A minibinder against a helix-turn-helix protein

The starting design, a 73-residue minibinder, laid its first and third helices across a mostly helical face of its target, a helix-turn-helix domain-containing protein from Aquabacterium sp. A7-Y. All structures and outcomes here were computed predictions, not measurements.

Target sequence: MDVVEAFGEVLRAERLQRQLTQGDLALRAGLHLQHISKIERGDSGPTLVTVFALADALELSVPALMELVVRKISSGRRASRDK

Starting design: SNSSKALKSLMKWMKEIVEYVAKPSPSPEADVLMKMLEAGEEEEEGEGDEEKNLAILRAAIEWLKKKEAERKA

This is the structural model for those sequences.
Amino acid sequence: MDVVEAFGEVLRAERLQRQLTQGDLALRAGLHLQHISKIERGDSGPTLVTVFALADALELSVPALMELVVRKISSGRRASRDK
Amino acid sequence: SNSSKALKSLMKWMKEIVEYVAKPSPSPEADVLMKMLEAGEEEEEGEGDEEKNLAILRAAIEWLKKKEAERKA
Repeated sequence: MDVVEAFGEVLRAERLQRQLTQGDLALRAGLHLQHISKIERGDSGPTLVTVFALADALELSVPALMELVVRKISSGRRASRDK
Repeated sequence: SNSSKALKSLMKWMKEIVEYVAKPSPSPEADVLMKMLEAGEEEEEGEGDEEKNLAILRAAIEWLKKKEAERKA
């Protein structure tokens, strides 16, 4: 799993946990819906500014968001074959 | 491996984040973190390197948490 895919999966999981649509998240972050969709699919990596906007929209600190990404990559390494 | 490559890409992202946060208030801690992140990014793959790179990423996360707490105080 690459870093762009890991970030997209984290973003989707955190969005769904908050019961937000992609449109809701886009509105909160000040981003276009298609941009959110591309990021969640792993089709586009976020810029630095976009990372901060998404963290704010999810009511997470940037370090909290990055910790989730680190864990996703770390967990994917451990479970990539078997589970 | 793919996860080693992903960790190196994440180290590049983390370096940019630390640099951005440190810019208004430069500190020796941020300089050390950025050097460590850069070294991990440049290093060729090795099996022990993933654990080292994860430790560096966690240290950067802790530094960022500290800066967030200071901003809220």

On binder helix 1, L10, W13, M14, I17 and Y20 covered a hydrophobic surface that included target V3, F7, L48, F52, M66 and I73. Helix 3 lay along target P63 and V70, with salt bridges from binder E50 to target R77 and binder K65 to target E67. Each mutant was built on and compared with the parent sequence, meaning the best binder up to that point.

The first mutant was L10→F/V21→D/E68→S. L10 had nestled among target V3, M66, V69, V70 and I73, while V21 and E68 only grazed the target. Predicted binding went down sharply. F10 kept the same neighbours, but binder I17 lost target F52 and V62, so the larger ring may have displaced the helix.

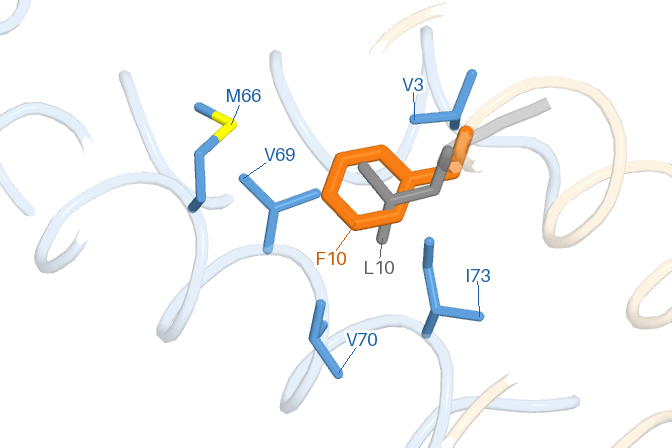
L10→F beside target V3, M66, V69, V70 and I73, with the old side chain gray, the new one orange and target residues blue. Dashes in these pictures mark polar contacts in a single prediction; the description keeps to bonds found in a majority of the models.

In A6→G/M14→F/E50→M/E68→H, A6 had touched target D2, V3 and I73, M14 had met target M66, and E50 had paired with target R77. This mutant was predicted to bind worse. F14 reached target V70 and H68 met target S61, but glycine gave up most of alanine's contacts and M50 could not form the salt bridge. Those losses probably outweighed the gains.

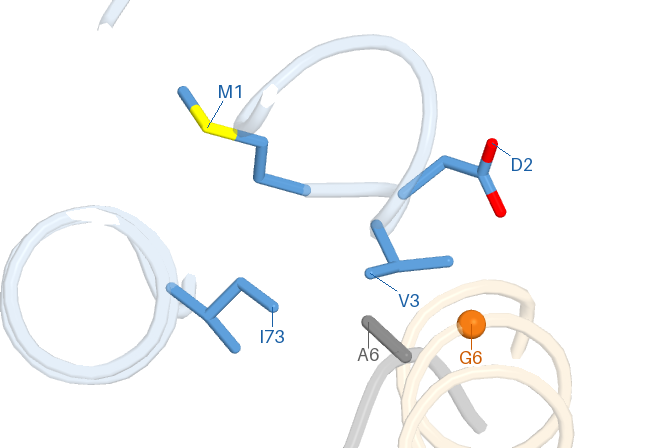
A6→G beside target M1, D2, V3 and I73.

L10→E/I61→R/L64→R changed the central leucine and two residues resting against target P63. Modelled recognition was far poorer than in the parent sequence. No reliable binding arrangement emerged, plausibly because burying charges against a nonpolar surface strips them of water without compensation.

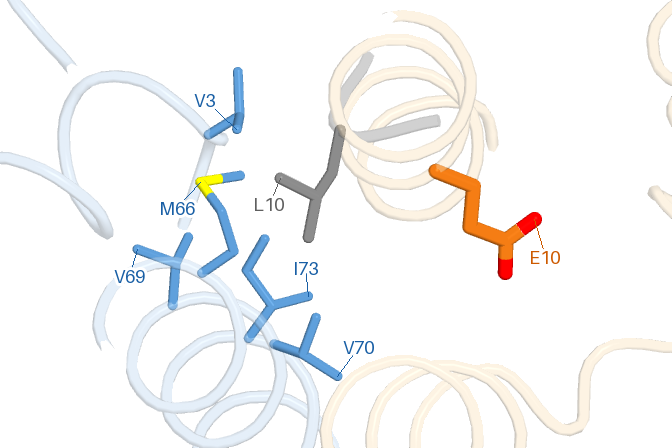
L10→E overlaid on the earlier pose, with target V3, M66, V69, V70 and I73.

For S3→T/E45→A/L54→I, S3 had lain against target R77 and L54 against target S74, while loop residue E45 had no consistent partner. The prediction suggested a more potent binder, and this became the parent sequence. T3 still met target R77, and I54 only brushed target V70, S74 and R77. The contacts at the edited positions did not explain the gain.

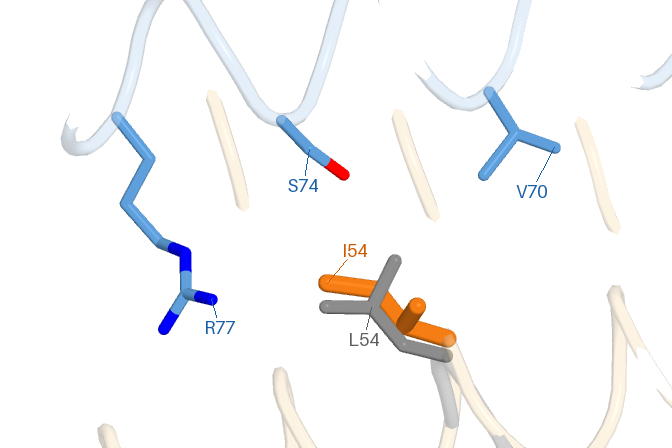
L54→I beside target V70, S74 and R77.

Next came M14→D/E16→N/L57→S. M14 had touched target M66, L57 had covered target V70, and E16 had skimmed target L48. The edits probably left the binder holding far less tightly, according to the model. It found no dependable placement, likely because polar groups had replaced two hydrophobic contacts.

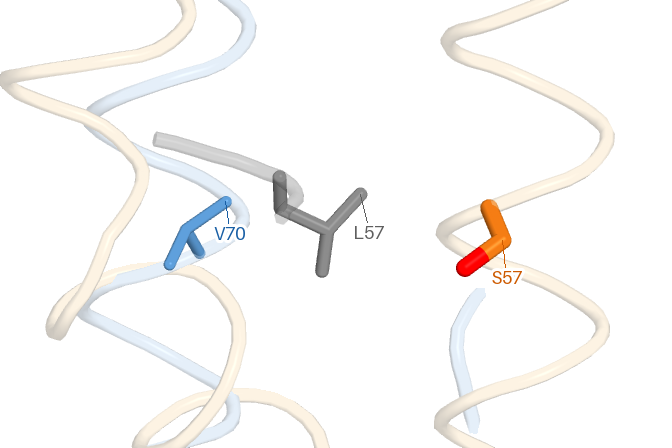
L57→S overlaid on the earlier pose, with target V70.

L10→I/V21→E/E47→N altered the central leucine, now among target V3, V69, V70 and I73, and residues grazing target F52 and R77. Engagement was expected to be severely impaired. I10 kept its partners and added target M66, but binder Y20 lost target L48. Isoleucine's branching near the backbone, or the new charge near target F52, could have been responsible.

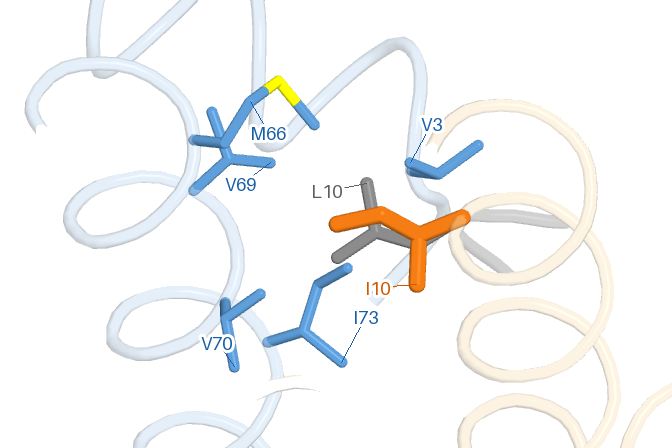
L10→I beside target V3, M66, V69, V70 and I73.

In T3→Q/W13→Y/Y20→I/I61→R, T3 had met target R77, the two aromatics had covered target V3, F7, P46, L48 and F52, and I61 had touched target P63, M66 and E67. Computed binding fell steeply. No trustworthy pose remained, perhaps because aromatic coverage shrank while a charge entered a largely nonpolar site.

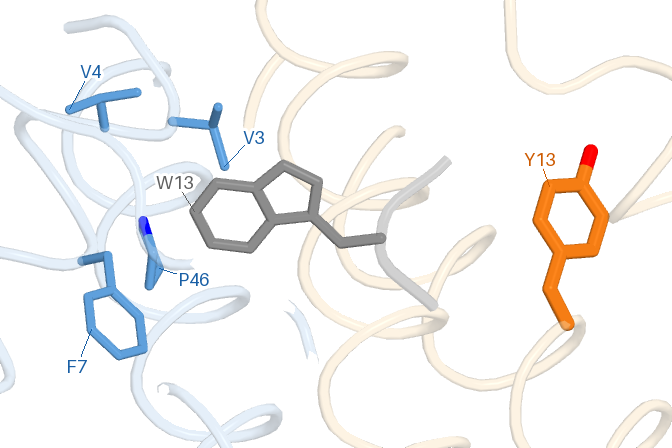
W13→Y overlaid on the earlier pose, with target V3, V4, F7 and P46.

L10→G/E51→D/R58→K changed the central leucine, a glutamate skimming target R77, and an arginine that bridged to target E67 near target R71. This mutant was predicted to bind far worse. D51 gained a salt bridge to target R77, but K58 had no steady partner and G10 merely grazed target V3. Glycine probably left a cavity and loosened the helix.

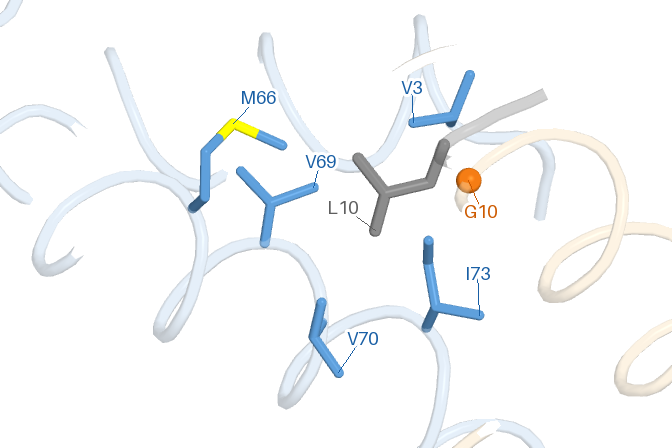
L10→G beside target V3, M66, V69, V70 and I73.

With I17→L/E50→P/I54→V/R58→K, the main contacts involved were those of I17 with target L48, F52, V62 and M66, and the salt bridges of binder E50 and R58. Predicted recognition was poorer than in the parent sequence. L17 lost target M66 and both bridges vanished, which may have sufficed, although proline can also disturb a helix.

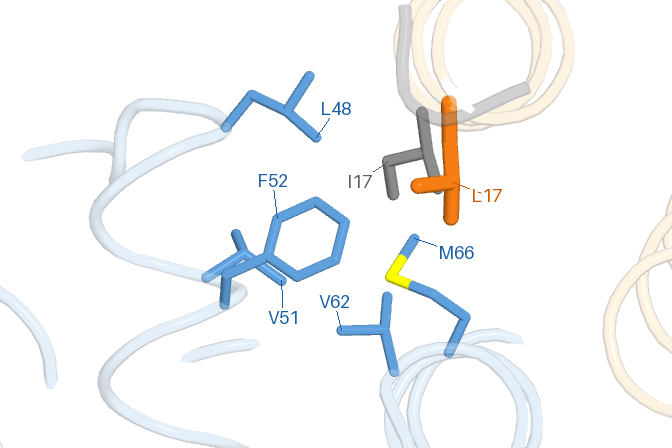
I17→L beside target L48, V51, F52, V62 and M66.

In W13→L/A59→K/K65→R, W13 had rested on target V3, F7 and P46, K65 had engaged target P63 and E67, and A59 had no regular partner. The modelled binder appeared about equally potent, and the parent sequence was retained. L13 met target P46, T47 and V51, and binder L10 regained target M66, while R65 lacked the salt bridge. New hydrophobic contacts may have balanced the losses.

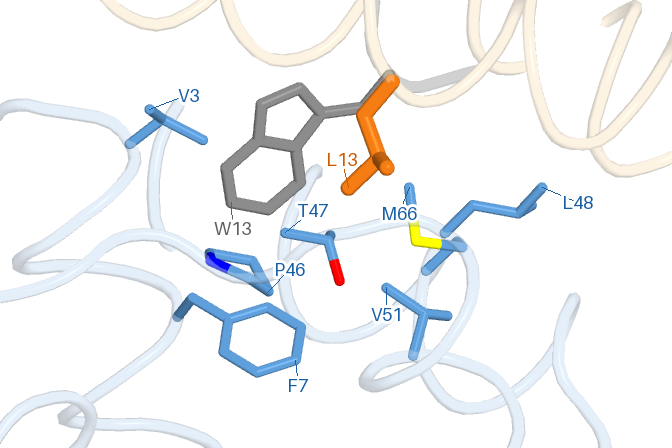
W13→L beside target V3, F7, P46, T47 and V51.

W13→L/E50→W/L57→V combined the same tryptophan edit with changes to partners of target R77 and V70. The prediction was that it probably bound less tightly. L13 now met target V51 and M66, W50 leaned on target S74 and R77 without a salt bridge, and V57 scarcely reached target V70. Since L13 had been tolerated before, the other edits seemed likelier causes.

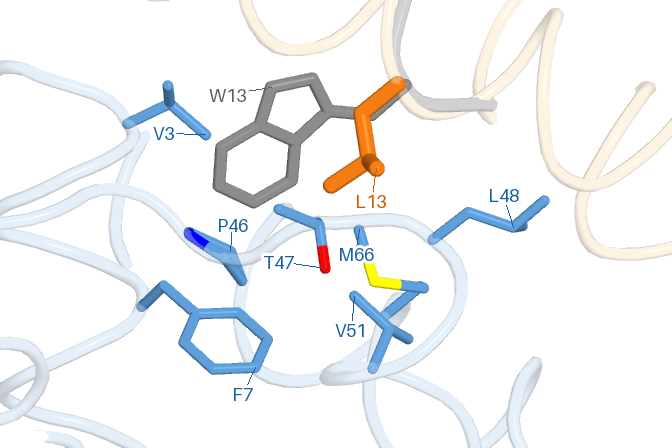
W13→L beside target V3, F7, P46, V51 and M66.

L10→F/I17→Y/E50→Q/R58→Y replaced two hydrophobic residues spanning the surface from target I73 to F52, and the salt-bridge partners of target R77 and E67. Engagement was expected to be greatly impaired. Y17 kept its neighbours and Y58 lay against target E67 and V70, but F10 traded target I73 for M66, and both bridges disappeared. Crowding and lost charge pairing were both plausible reasons.

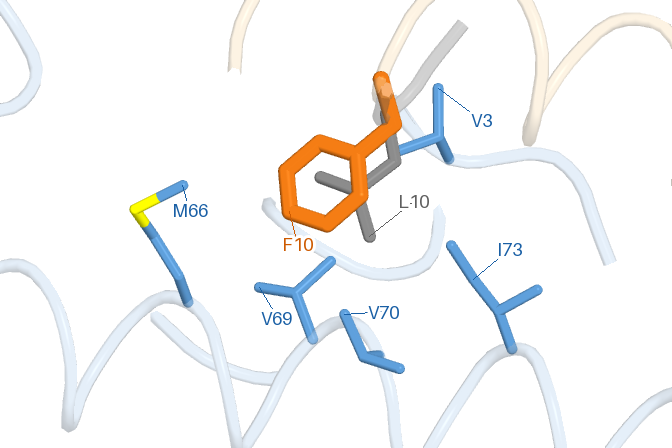
L10→F beside target V3, M66, V69, V70 and I73.

L10→A/L64→I/E68→L altered the central leucine and two residues by target P63. Predicted binding dropped a long way. I64 and L68 both touched target P63, but A10 reached only target V3, and binder I17 lost target F52 and V62. Alanine was probably too small to fill the site.

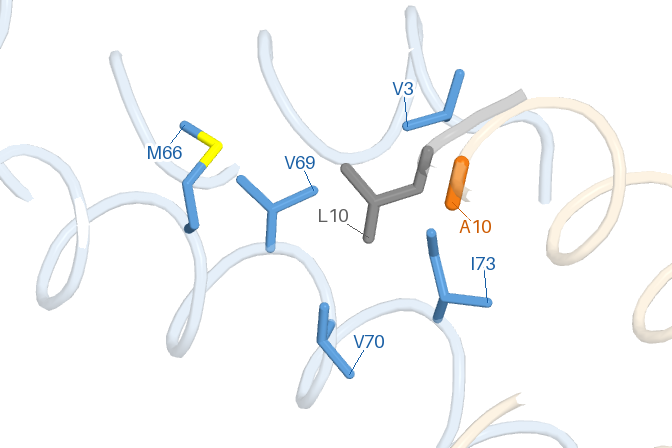
L10→A beside target V3, M66, V69, V70 and I73.

In A6→L/M14→K/Y20→R/L64→V, A6 had touched target D2 and I73, M14 target M66, Y20 target L48 and F52, and L64 target P63. This mutant was predicted to bind far worse. Its placement was uncertain, perhaps because two new positive charges faced hydrophobic patches.

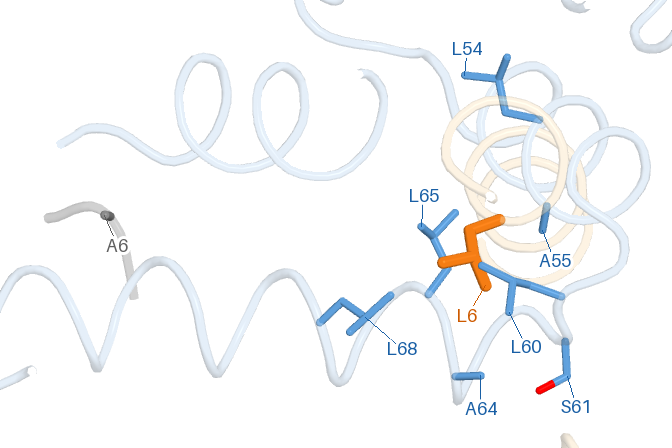
A6→L overlaid on the earlier pose, with target L54, A55, L60, S61, A64, L65 and L68.

M14→V/Y20→H/E41→A/E68→D revisited the partners of target M66, L48 and F52, along with E68, which had grazed target S61 and P63, and E41, which had no steady contact. Modelled recognition improved, and this became the parent sequence. V14 and H20 kept those partners, D68 settled against target P63, and binder W13 added target V4. Smaller side chains may have allowed closer seating, though no edit was tested alone.

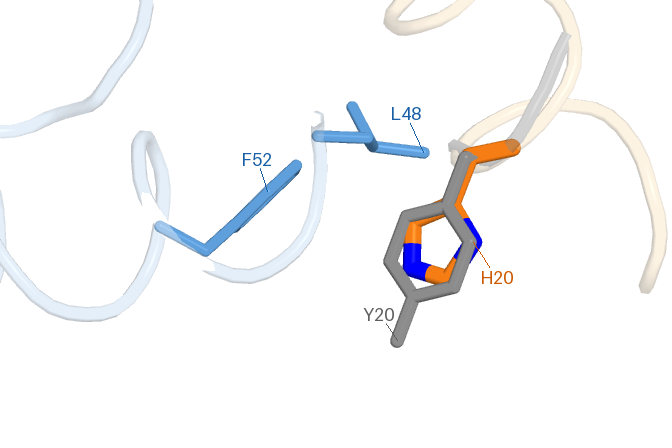
Y20→H beside target L48 and F52.

For A6→S/W13→L/V21→L, A6 had met target D2 and I73, W13 had covered target V3, V4, F7 and P46, and V21 had no lasting contact. The edits were predicted to leave binding far looser. S6 hydrogen-bonded to target D2 and L13 shifted to target L48 and V51, while binder L7 and L10 both lost target I73. The hydrogen bond apparently could not repay the lost packing.

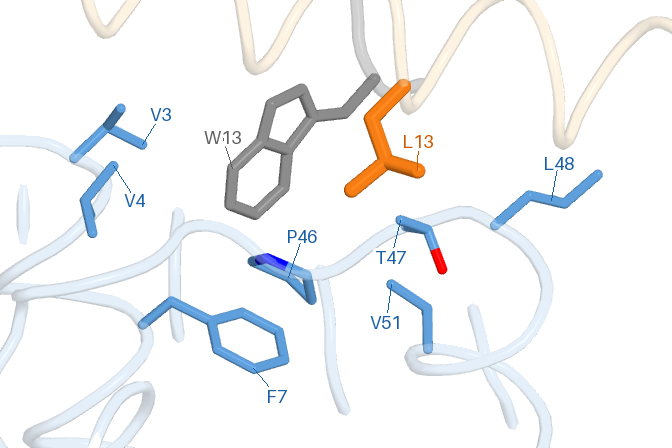
W13→L beside target V3, V4, F7, P46, L48 and V51.

In L7→Y/R58→K/L64→E/K65→R, L7 had touched target I73, L64 had met target P63, and both basic residues had bridged to target E67. The prediction suggested a far less potent binder. No convincing pose emerged, possibly because glutamate suited the nonpolar proline ring poorly or tyrosine crowded its site.

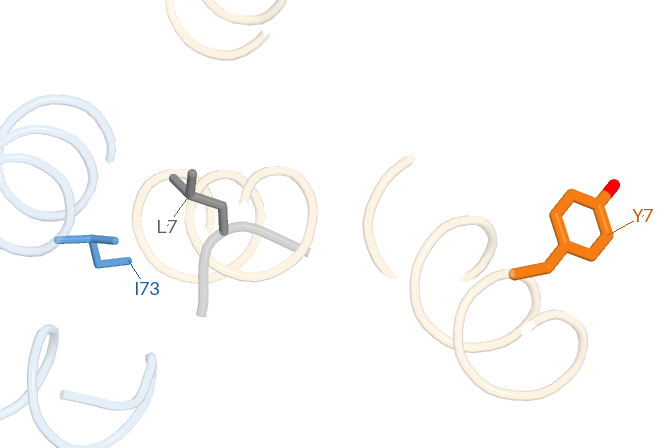
L7→Y overlaid on the earlier pose, with target I73.

L10→Q/E47→W/L57→S/K65→R changed two leucines meeting target V70, a loop residue without a steady partner, and the lysine paired with target E67. Engagement was expected to be badly impaired. The binder could not be placed reliably, probably because polar side chains poorly replaced the leucines.

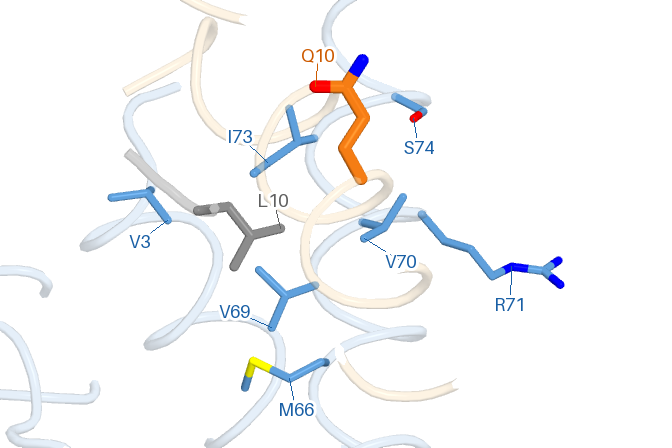
L10→Q overlaid on the earlier pose, with target V3, M66, V69, V70 and I73.

The best design overall combined S3→T/E45→A/L54→I with M14→V/Y20→H/E41→A/E68→D. It was predicted to bind far better than the start, with a confidently modelled interface.

Final design: SNTSKALKSLMKWVKEIVEHVAKPSPSPEADVLMKMLEAGAEEEAGEGDEEKNIAILRAAIEWLKKKDAERKA

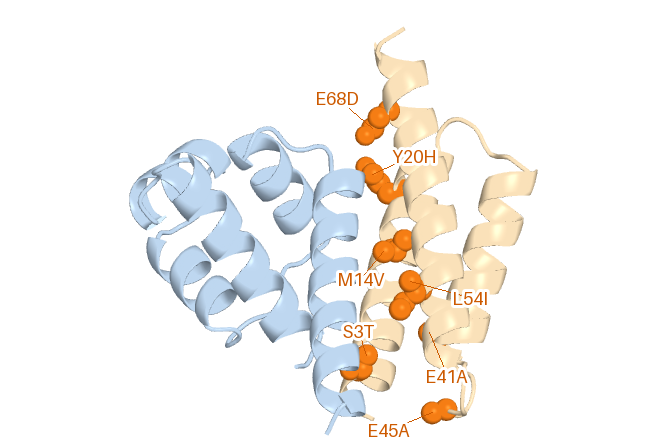
The final complex, with the target pale blue, the binder pale orange and side chains differing from the start as orange spheres.

The predictions favored a closely fitted hydrophobic stripe on binder helix 1, although edits always came in groups, so each preference was an inference. Leucine suited position 10, against target V3, V69, V70 and I73, and every mutant replacing it fared far worse. The best design also kept a small A6, W13 over target V3, V4, F7 and P46, and I17 against target L48, F52, V62 and M66. A compact nonpolar residue suited binder position 14, and a histidine or tyrosine ring suited position 20.

On helix 3, the predictions favored nonpolar L57, I61 and L64 along target V70, M66 and P63, bordered by complementary charges: binder E50 for target R77, and binder R58 and K65 for target E67. They disfavored mutants that put charged or small polar groups into the hydrophobic centre, hollowed or crowded position 10, or gave up the E50 salt bridge.